Student: The target is a DUF7661 domain-containing protein: MMIFNVFGRLIGVKRSEAGYLLFNVSGAEYKCSRIYDVIIPDFIAEDEIPQWLDDIYHEAATMEYPDVYRVE

The starting antibody Fv, with each chain numbered sequentially, is: VH: QVELVQSGAEVKKPGESLKISCKGSGYDETRALRGWVRQAPGKGLEWMGIIYPRLGKTRYSPSFQGQVTISADKSISTAYLQWSSLKASDTAMYYCARMGGPRIFLGLDYWGQGTLVTVSS VL: DIALTQPASVSGSPGQSITISCTGTSSDIFDEDGFSWYQQHPGKAPKLMIYEVNKRYSGVSNRFSGSKSGNTASLTISGLQAEDEADYYCSSLHVYSMNEVFGGGTKLTVL

Modelled complex:
């Protein structure tokens, strides 16, 4: 599962047959909960995911956390 | 305030090319997805396709794949719909719309005023 | 290929409730809840009324409600008013492919 830092939040992204599924990632054991109301379409390449997340979540950007990047 | 302003009505002949535009205003418009919807006179709404302006990715309805080109210029918050060779059956109202926000299930929440395209001999 | 079927027309009197149906070719039309209703007055662009099957868009009267059962969605308009006279379209979005399908539309007449 890929892990991205999205304006200070950890978002897990897992490839599925139909696209990508999103997960909240939290806690010392990296507990995941599915995000159901946002789905990455199947035609988005893995290297495009940071920009896709930036576009979709851009209102969450702050001066402290202005970026989206892959953490892994 | 989000607003979508489309280019003016067009009267064309079969075989001519055409490019119509949809300019968004508002901070989120450079990131917001733009879709195109056709409505033939007296008929219903038909989905044509969508573009991610910053990624430059497009997806077409199967009915319109290869029939039109959807593009965007993110520097001026403008999406385009174009034909290389118009047909009389292309006579319709063309709406641009945005699929907004972080919830891609929100639907098409802002619509342009429409561009009437008339193709006749 | 998903198709959405709506009645061509419905009618009601002021103050009544009416329901507009939208039936898909399969129950997959509600997968991931990418389902909406649009209102279109003559000569105007469509307006989003309901999204995610049953959520009212900002500024939409609580007289409008959405529901589903099996492969059929319903738009219910209570307390019918003259300004409700319009065409109504359902739509289904397959979010993984970004392919949307509209129903054929229903003309609502207020008598």
């Amino acid at each position: 599962m890929m892990i991205f830092n999205v304006f200070g939040r950890l978002i897990g992204v897992k490839r599925s047959e139909a696209g990508y599924l999103l997960f909240n990632v939290s806690g010392a054991e990296y507990k995941c909960s599915r995000i159901y109301d946002v789905i990455i379409p199947d035609f988005i390449a893995e290297d495009e995911i940071p920009q896709w997340l930036d576009d979709i979540y851009h209102e969450a950007a702050t001066m402290e956390y202005p970026d989206v990047y892959r953490v892994e | 305030q989000v607003e979508l302003v489309q280019s003016g009505a067009e009267v064309k002949k079969p075989g001519e090319s055409l490019k119509i535009s949809c300019k968004g205003s508002g901070y989120d418009e450079t990131r917001a997805l733009r879709g195109w919807v056709r409505q033939a006179p007296g008929k219903g709404l038909e989905w044509m396709g969508i573009i991610y302006p910053r990624l430059g990715k497009t997806r077409y309805s199967p009915s319109f794949q290869g029939q039109v080109t959807i593009s965007a210029d993110k520097s001026i918050s403008t999406a385009y719909l174009q034909w290389s060779s118009l047909k009389a059956s292309d006579t319709a109202m063309y709406y641009c719309a945005r699929m907004g926000g972080p919830r891609i299930f929100l639907g098409l929440d802002y619509w342009g005023q429409g561009t009437l395209v008339t193709v006749s001999s | 290929d998903i198709a959405l079927t709506q009645p061509a027309s419905v009618s009601g009197s002021p103050g009544q409730s009416i329901t507009i149906s939208c039936t898909g070719t399969s129950s997959d039309i509600f997968d991931e809840d990418g389902f909406s209703w649009y209102q279109q007055h003559p000569g105007k662009a469509p307006k989003l009324m309901i999204y995610e099957v049953n959520k009212r868009y900002s500024g939409v009267s609580n007289r409008f409600s959405g529901s589903k059962s099996g492969n059929t969605a319903s738009l219910t308009i209570s307390g019918l008013q003259a300004e409700d006279e319009a065409d109504y379209y359902c739509s289904s979005l397959h979010v993984y492919s970004m392919n949307e399908v509209f129903g054929g539309g229903t003309k609502l007449t207020v008598l």

Tutor: All structures and effects on binding here are computed, not measured.

Student: Heavy-chain Arg54 forms salt bridges with target Asp54 and Asp55 and a backbone hydrogen bond to Gln51, while light-chain Ser97 grazes target Asp42 and Phe43. How do you rate heavy-chain Arg54Gln with light-chain Ser97Lys: helps, hurts, or neutral?

Tutor: It helps predicted binding greatly, so this variant becomes the parent for further mutations. Heavy-chain Gln54 rests against target Gln51 and hydrogen-bonds to Asp55, while the lysine only brushes target Asp42. Heavy-chain Leu33 now meets target Trp52, and heavy-chain Tyr52 trades target Phe43 for Ile44 and a hydrogen bond to Asp55. The smaller glutamine may let its neighbors settle, though neither mutation is tested alone.

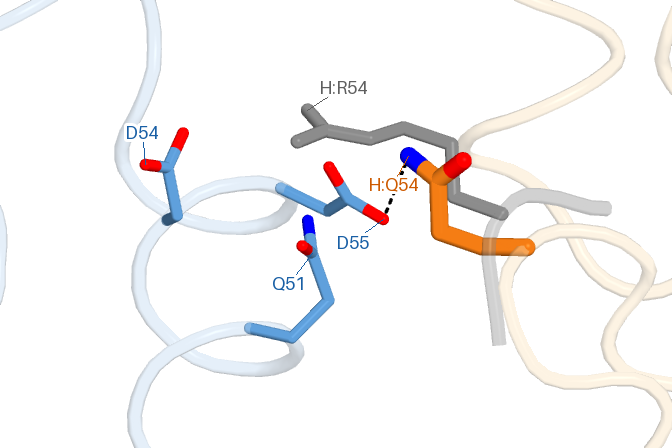
Heavy-chain Arg54Gln is shown with the old side chain in gray, the new one in orange, and target Gln51, Asp54 and Asp55 in blue. Only one of the repeated predictions is pictured each time, with dashes for its possible hydrogen bonds; the text counts only contacts that most of the models share.

Student: Heavy-chain Arg59 pairs with target Asp42 and lies against Phe43. Would Arg59Gln be a gain or a loss?

Tutor: A large predicted loss. Glutamine keeps the Phe43 contact but not the salt bridge, and heavy-chain Leu33 and Tyr52 lose their recent gains. Light-chain Lys97 takes over pairing with target Asp42, so the wider loosening may matter more than the charge.

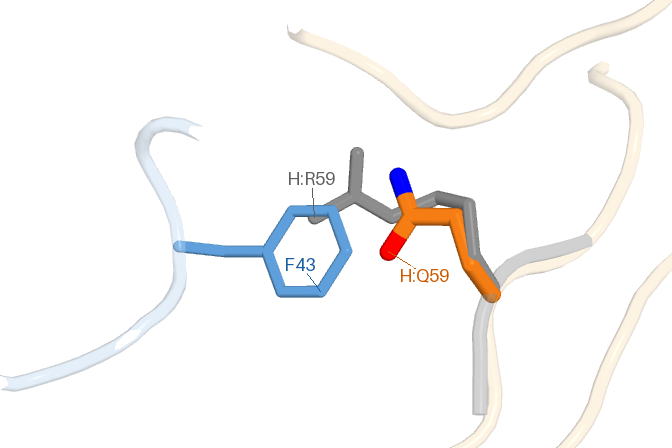
Heavy-chain Arg59Gln is shown beside target Phe43, with the parent overlaid on the new pose.

Student: Heavy-chain Tyr52 touches target Ile44 and Trp52 and hydrogen-bonds to Asp55. Can I order heavy-chain Tyr52Asp with Arg59Ile without worrying about losing binding?

Tutor: No, binding is predicted to drop. The new aspartate sits against target Asp55, where like charges probably repel, and the isoleucine retains only target Phe43. The pose shifts, and heavy-chain Arg31 loses its salt bridge to target Asp55. Either mutation could contribute.

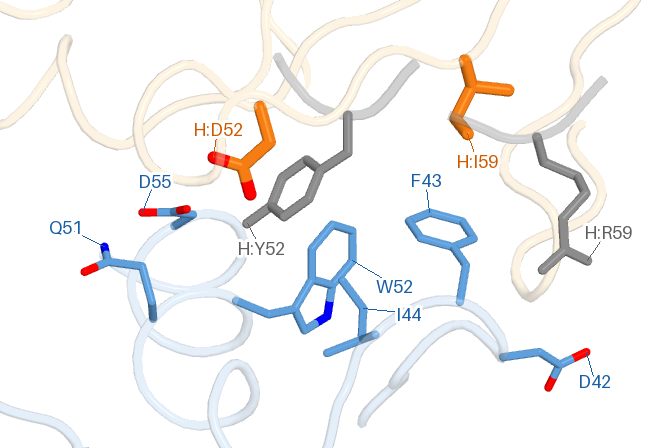
Heavy-chain Tyr52Asp and Arg59Ile appear with target Asp42, Phe43, Trp52 and Asp55.

Student: Heavy-chain Leu33 leans on target Trp52. Is Leu33Val likely to strengthen binding?

Tutor: No, it is expected to weaken it. Valine makes no lasting contact with the target. It is still hydrophobic, but probably too short to reach the tryptophan ring.

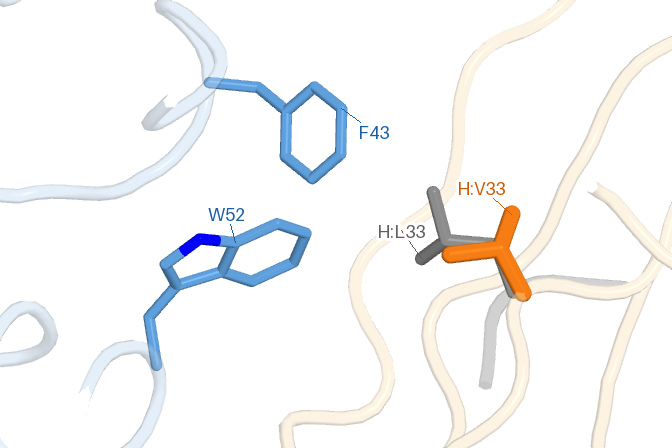
Heavy-chain Leu33Val appears with target Phe43 and Trp52.

Student: Does heavy-chain Leu33Pro, replacing that same leucine, give better affinity than the parent has?

Tutor: No, poorer predicted affinity. Proline also misses target Trp52. Heavy-chain Tyr52 lets go of target Ile44 and Asp55, and heavy-chain Arg59 loses its salt bridge. Both replacements suggest that leucine's reach matters.

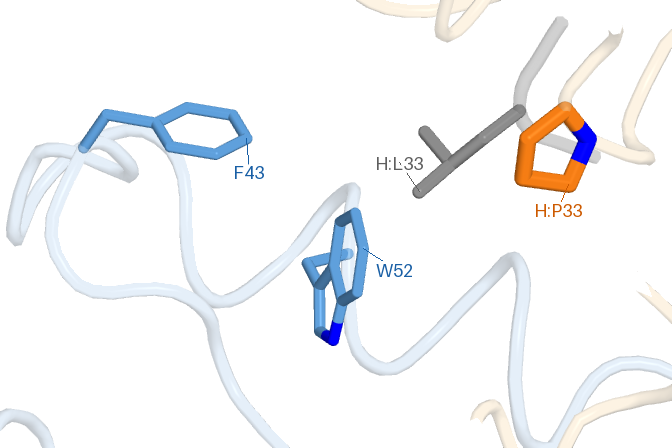
Heavy-chain Leu33Pro appears with target Phe43 and Trp52.

Student: Heavy-chain Arg103 lies along target Asp37 and Val38, and heavy-chain Phe105 covers target Ile39. What would you anticipate from Arg103Ser with Phe105Thr?

Tutor: A steep decline in predicted binding. The variant cannot be placed reliably on the target, so its contacts are unknown. Small polar side chains plausibly leave too little surface to hold this largely hydrophobic loop, but their effects cannot be separated.

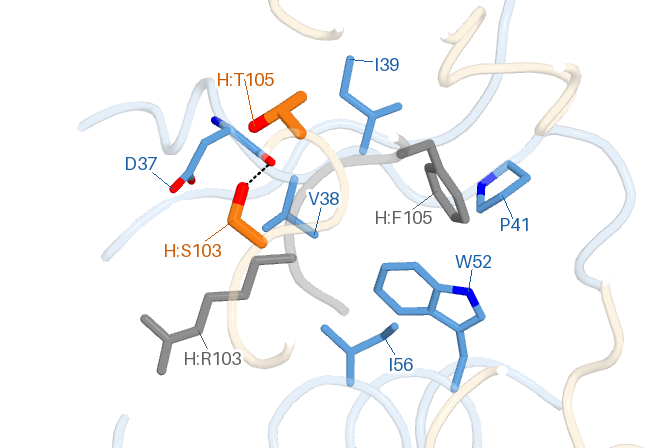
Heavy-chain Arg103Ser and Phe105Thr appear with target Asp37, Val38, Ile39 and nearby residues.

Student: Light-chain Val95 touches target Ile39, and heavy-chain Tyr52 bonds to target Asp55. How do you rate heavy-chain Tyr52Phe with light-chain Val95Ala?

Tutor: It hurts predicted binding. Alanine still touches target Ile39, and phenylalanine sits against target Phe43 and Trp52 but has no hydroxyl to offer Asp55. That missing bond is a plausible cause, although the smaller alanine may also cost something.

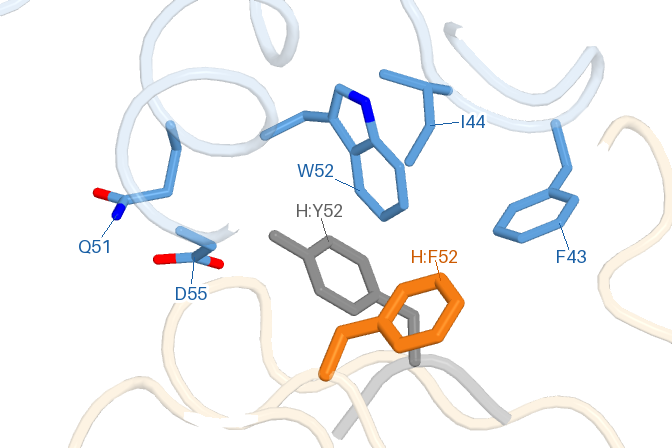
Heavy-chain Tyr52Phe appears with target Phe43, Ile44, Trp52 and Asp55.

Student: Would heavy-chain Tyr52Ile alone, replacing the ring beside target Ile44, Trp52 and Asp55, be a gain or a loss?

Tutor: A predicted loss. Isoleucine meets target Phe43 and Trp52 but gives up Ile44 and the bond to Asp55. Hydrophobic contact alone apparently cannot replace a ring with a polar tip.

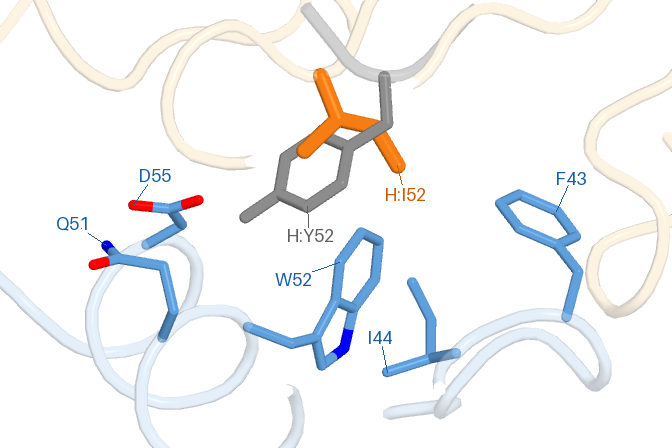
Heavy-chain Tyr52Ile appears with target Phe43, Ile44, Trp52 and Asp55.

Student: Heavy-chain Arg31 forms a salt bridge with target Asp55 and touches His58. Can I safely order heavy-chain Arg31Ser with Tyr52Phe?

Tutor: No, binding is expected to fall. Serine only skims target Asp55, phenylalanine again cannot hydrogen-bond to it, and the pose moves. Taking both partners from that carboxylate probably loosens the hold on the target's helix.

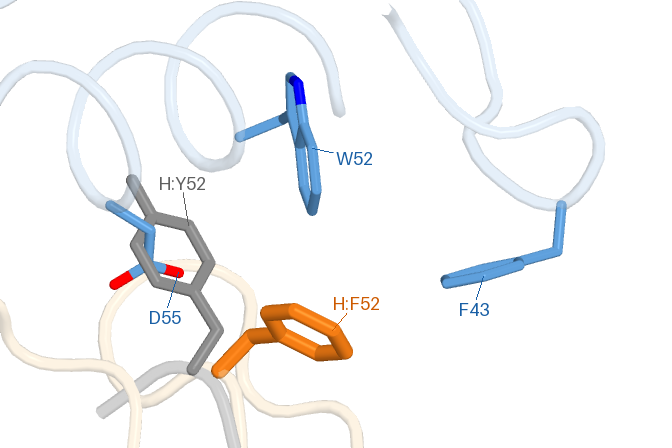
Heavy-chain Tyr52Phe is shown near target Phe43, Trp52 and Asp55, with the parent overlaid on the new pose.

Student: Heavy-chain Thr30 hardly reaches target Asp55, while heavy-chain Gln54 bonds to it and touches target Gln51. Is Thr30Val with Gln54Arg likely to strengthen binding?

Tutor: No, predicted binding is much weaker. Valine has no stable contact. Arginine regains its salt bridge to target Asp55, but heavy-chain Leu33 and Tyr52 lose the contacts they gained in the first variant. This mirror image suggests that arginine here disturbs its neighbors, though the valine may share the blame.

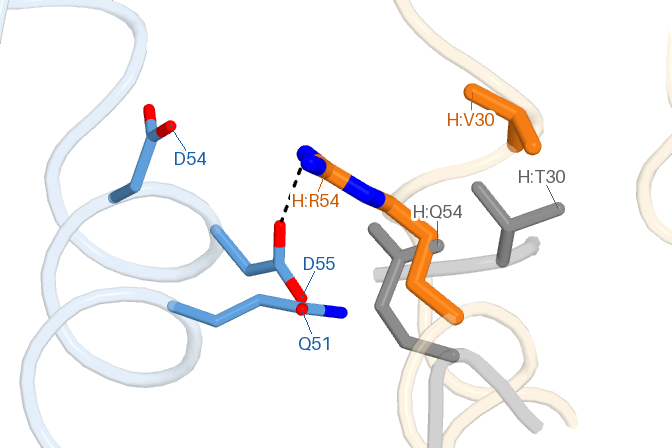
Heavy-chain Gln54Arg and Thr30Val appear with target Gln51, Asp54 and Asp55.

Student: Heavy-chain Pro102 just brushes target Ile56, and light-chain Met98 rests on target Pro41 and Phe43. Does heavy-chain Pro102Arg with light-chain Met98Leu give better affinity than the parent has?

Tutor: Yes, better predicted affinity, and this becomes the parent. Arginine lies against target Ile56, hydrogen-bonds to its backbone and to His58, and forms a salt bridge with Glu59. Heavy-chain Arg103 gains a backbone-to-backbone bond with target Ile39 and contact with Tyr57. Leucine preserves methionine's contacts, so the long, positive arginine reaching the helix's acidic end is the likelier cause, though it is not isolated.

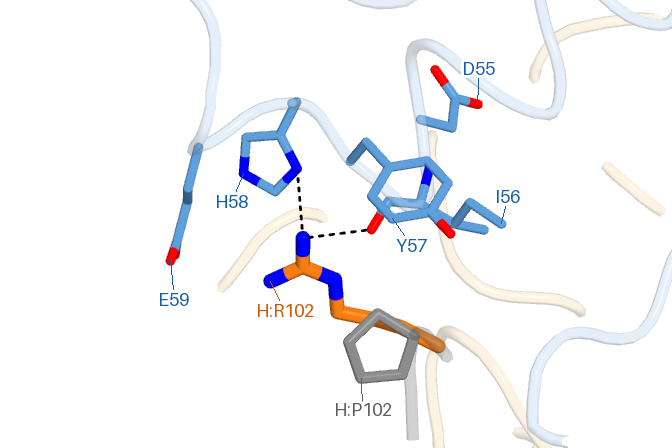
Heavy-chain Pro102Arg appears with target Asp55 through Glu59.

Student: Heavy-chain Ala32 has no consistent target contact, and heavy-chain Thr58 grazes target Phe43. What would you anticipate from Ala32Tyr with Thr58Ile?

Tutor: A predicted improvement, and both carry forward into the parent. Tyrosine makes no consistent contact either, and isoleucine still only grazes target Phe43. The contacts do not explain this gain.

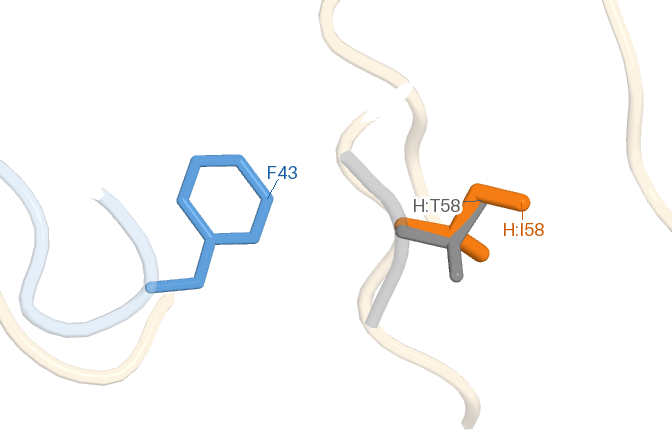
Heavy-chain Thr58Ile appears with target Phe43.

Student: Heavy-chain Pro53 has no stable target contact, while heavy-chain Arg102 now engages target Ile56, Glu59 and the Asp55 backbone. How do you rate Pro53Leu with Arg102Pro?

Tutor: It hurts predicted binding. The restored proline scarcely reaches target Ile56 and makes neither polar link. Heavy-chain Arg103 also loses its hold on target Ile39 and Tyr57. This supports a role for heavy-chain Arg102, although the leucine could separately alter its own loop.

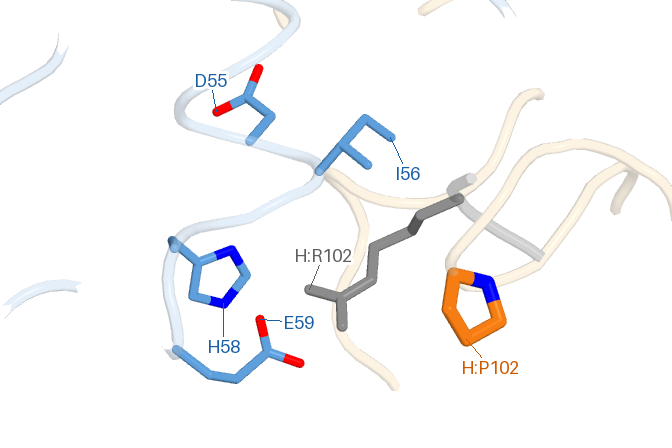
Heavy-chain Arg102Pro appears with target Asp55, Ile56, His58 and Glu59.

Student: Heavy-chain Arg59 still pairs with target Asp42 and touches Phe43. Would Arg59Ser be a gain or a loss?

Tutor: A predicted gain, making this the parent. Serine stays against target Phe43 without the salt bridge, so that bridge appears dispensable. The contacts do not show why serine helps, and since glutamine was tried in an earlier parent, either size or context could explain their difference.

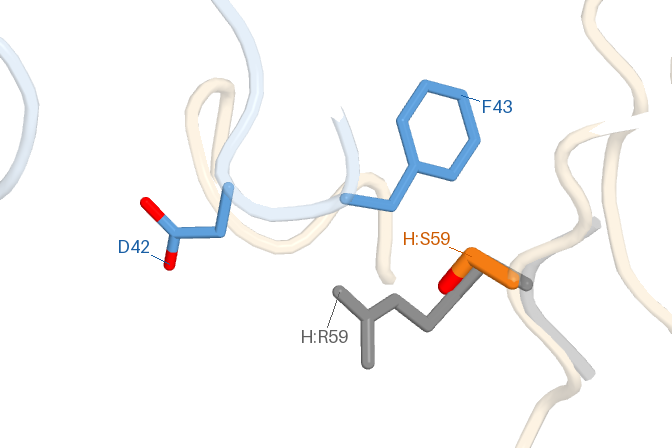
Heavy-chain Arg59Ser appears with target Asp42 and Phe43.

Student: Heavy-chain Arg31 bonds to target Asp55 and His58. Heavy-chain Arg103 touches target Val38, Ile56 and Tyr57 and bonds to the Ile39 and Ile56 backbones. Can I order Arg31His with Arg103Ile without risking binding?

Tutor: No, binding is predicted to drop. Histidine still touches both target partners, but its link to Asp55 is now a hydrogen bond instead of a salt bridge. Isoleucine merely skims target Asp37, and heavy-chain Arg102 loses its polar links too. The arginines' reach and polar tips are probably missed, in unknown proportions.

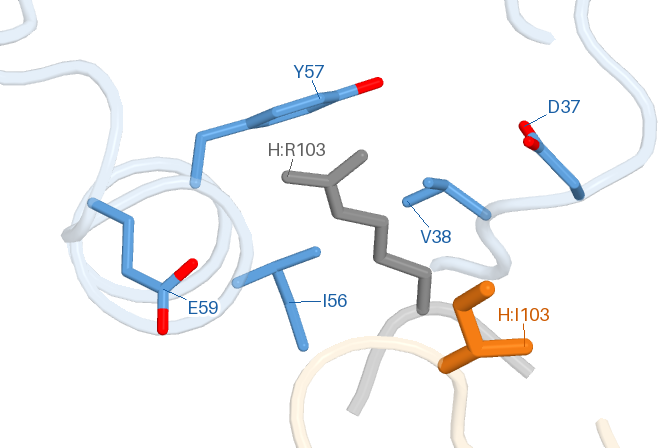
Heavy-chain Arg103Ile appears with target Asp37, Val38, Ile56, Tyr57 and Glu59.

Student: Heavy-chain Tyr52 now contacts target Phe43, Ile44, Trp52 and Asp55. Light-chain Tyr96 touches target Gly19 and Ile39 and shares a backbone hydrogen bond with Asp42. Is heavy-chain Tyr52Val with light-chain Tyr96Pro likely to strengthen binding?

Tutor: No, it is predicted to weaken it sharply. Valine keeps only target Phe43 and Trp52. Proline retains the backbone bond but trades target Gly19 and Ile39 for Ala18. Heavy-chain Arg31 also swaps target Asp55 for Glu59, so the grip on both helix and loops probably suffers.

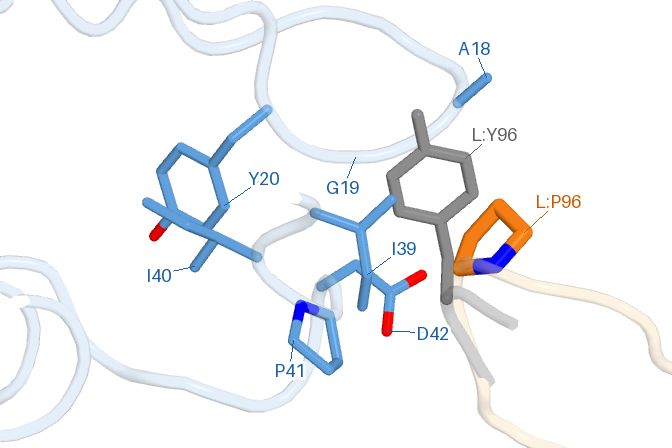
Light-chain Tyr96Pro appears with target Ala18 through Tyr20 and Ile39 through Asp42.

Student: Which design is best overall?

Tutor: The variant that adds heavy-chain Arg59Ser, which is predicted to bind far better than the start. It also carries heavy-chain Ala32Tyr, Arg54Gln, Thr58Ile and Pro102Arg, and light-chain Ser97Lys and Met98Leu.

Its sequence is: VH: QVELVQSGAEVKKPGESLKISCKGSGYDETRYLRGWVRQAPGKGLEWMGIIYPQLGKISYSPSFQGQVTISADKSISTAYLQWSSLKASDTAMYYCARMGGRRIFLGLDYWGQGTLVTVSS VL: DIALTQPASVSGSPGQSITISCTGTSSDIFDEDGFSWYQQHPGKAPKLMIYEVNKRYSGVSNRFSGSKSGNTASLTISGLQAEDEADYYCSSLHVYKLNEVFGGGTKLTVL

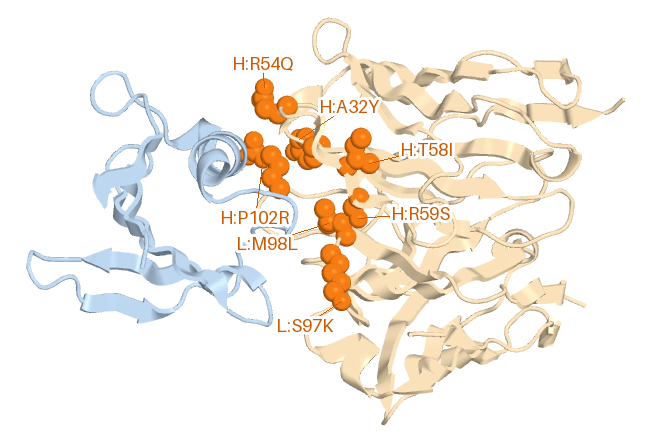
The final complex shows the target in pale blue and the binder in pale orange, with side chains that differ from the start as orange spheres.

Student: What does this target want from a binder?

Tutor: On the target's acidic helix, the predictions favor surrounding Asp55 with a positive charge from heavy-chain Arg31, a hydroxyl from heavy-chain Tyr52 and a neutral amide from heavy-chain Gln54. Long, positive side chains flank these: heavy-chain Lys57 for target Glu48, heavy-chain Arg102 for target Glu59, and heavy-chain Arg103 spanning helix and loop.

They also favor hydrophobic cover, with heavy-chain Leu33 and Tyr52 on target Trp52, heavy-chain Phe105 and light-chain Val95 and Tyr96 on target Ile39, and light-chain Leu98 on target Pro41 and Phe43.

In the heavy chain, they disfavor shortening Leu33, replacing Tyr52 or putting glutamine at 59, where serine does well. Paired mutations also argue against shrinking heavy-chain Arg31, Arg102, Arg103 or Phe105. A salt bridge alone is no reason to keep a residue, since the favored design does without the original arginines at heavy-chain 54 and 59.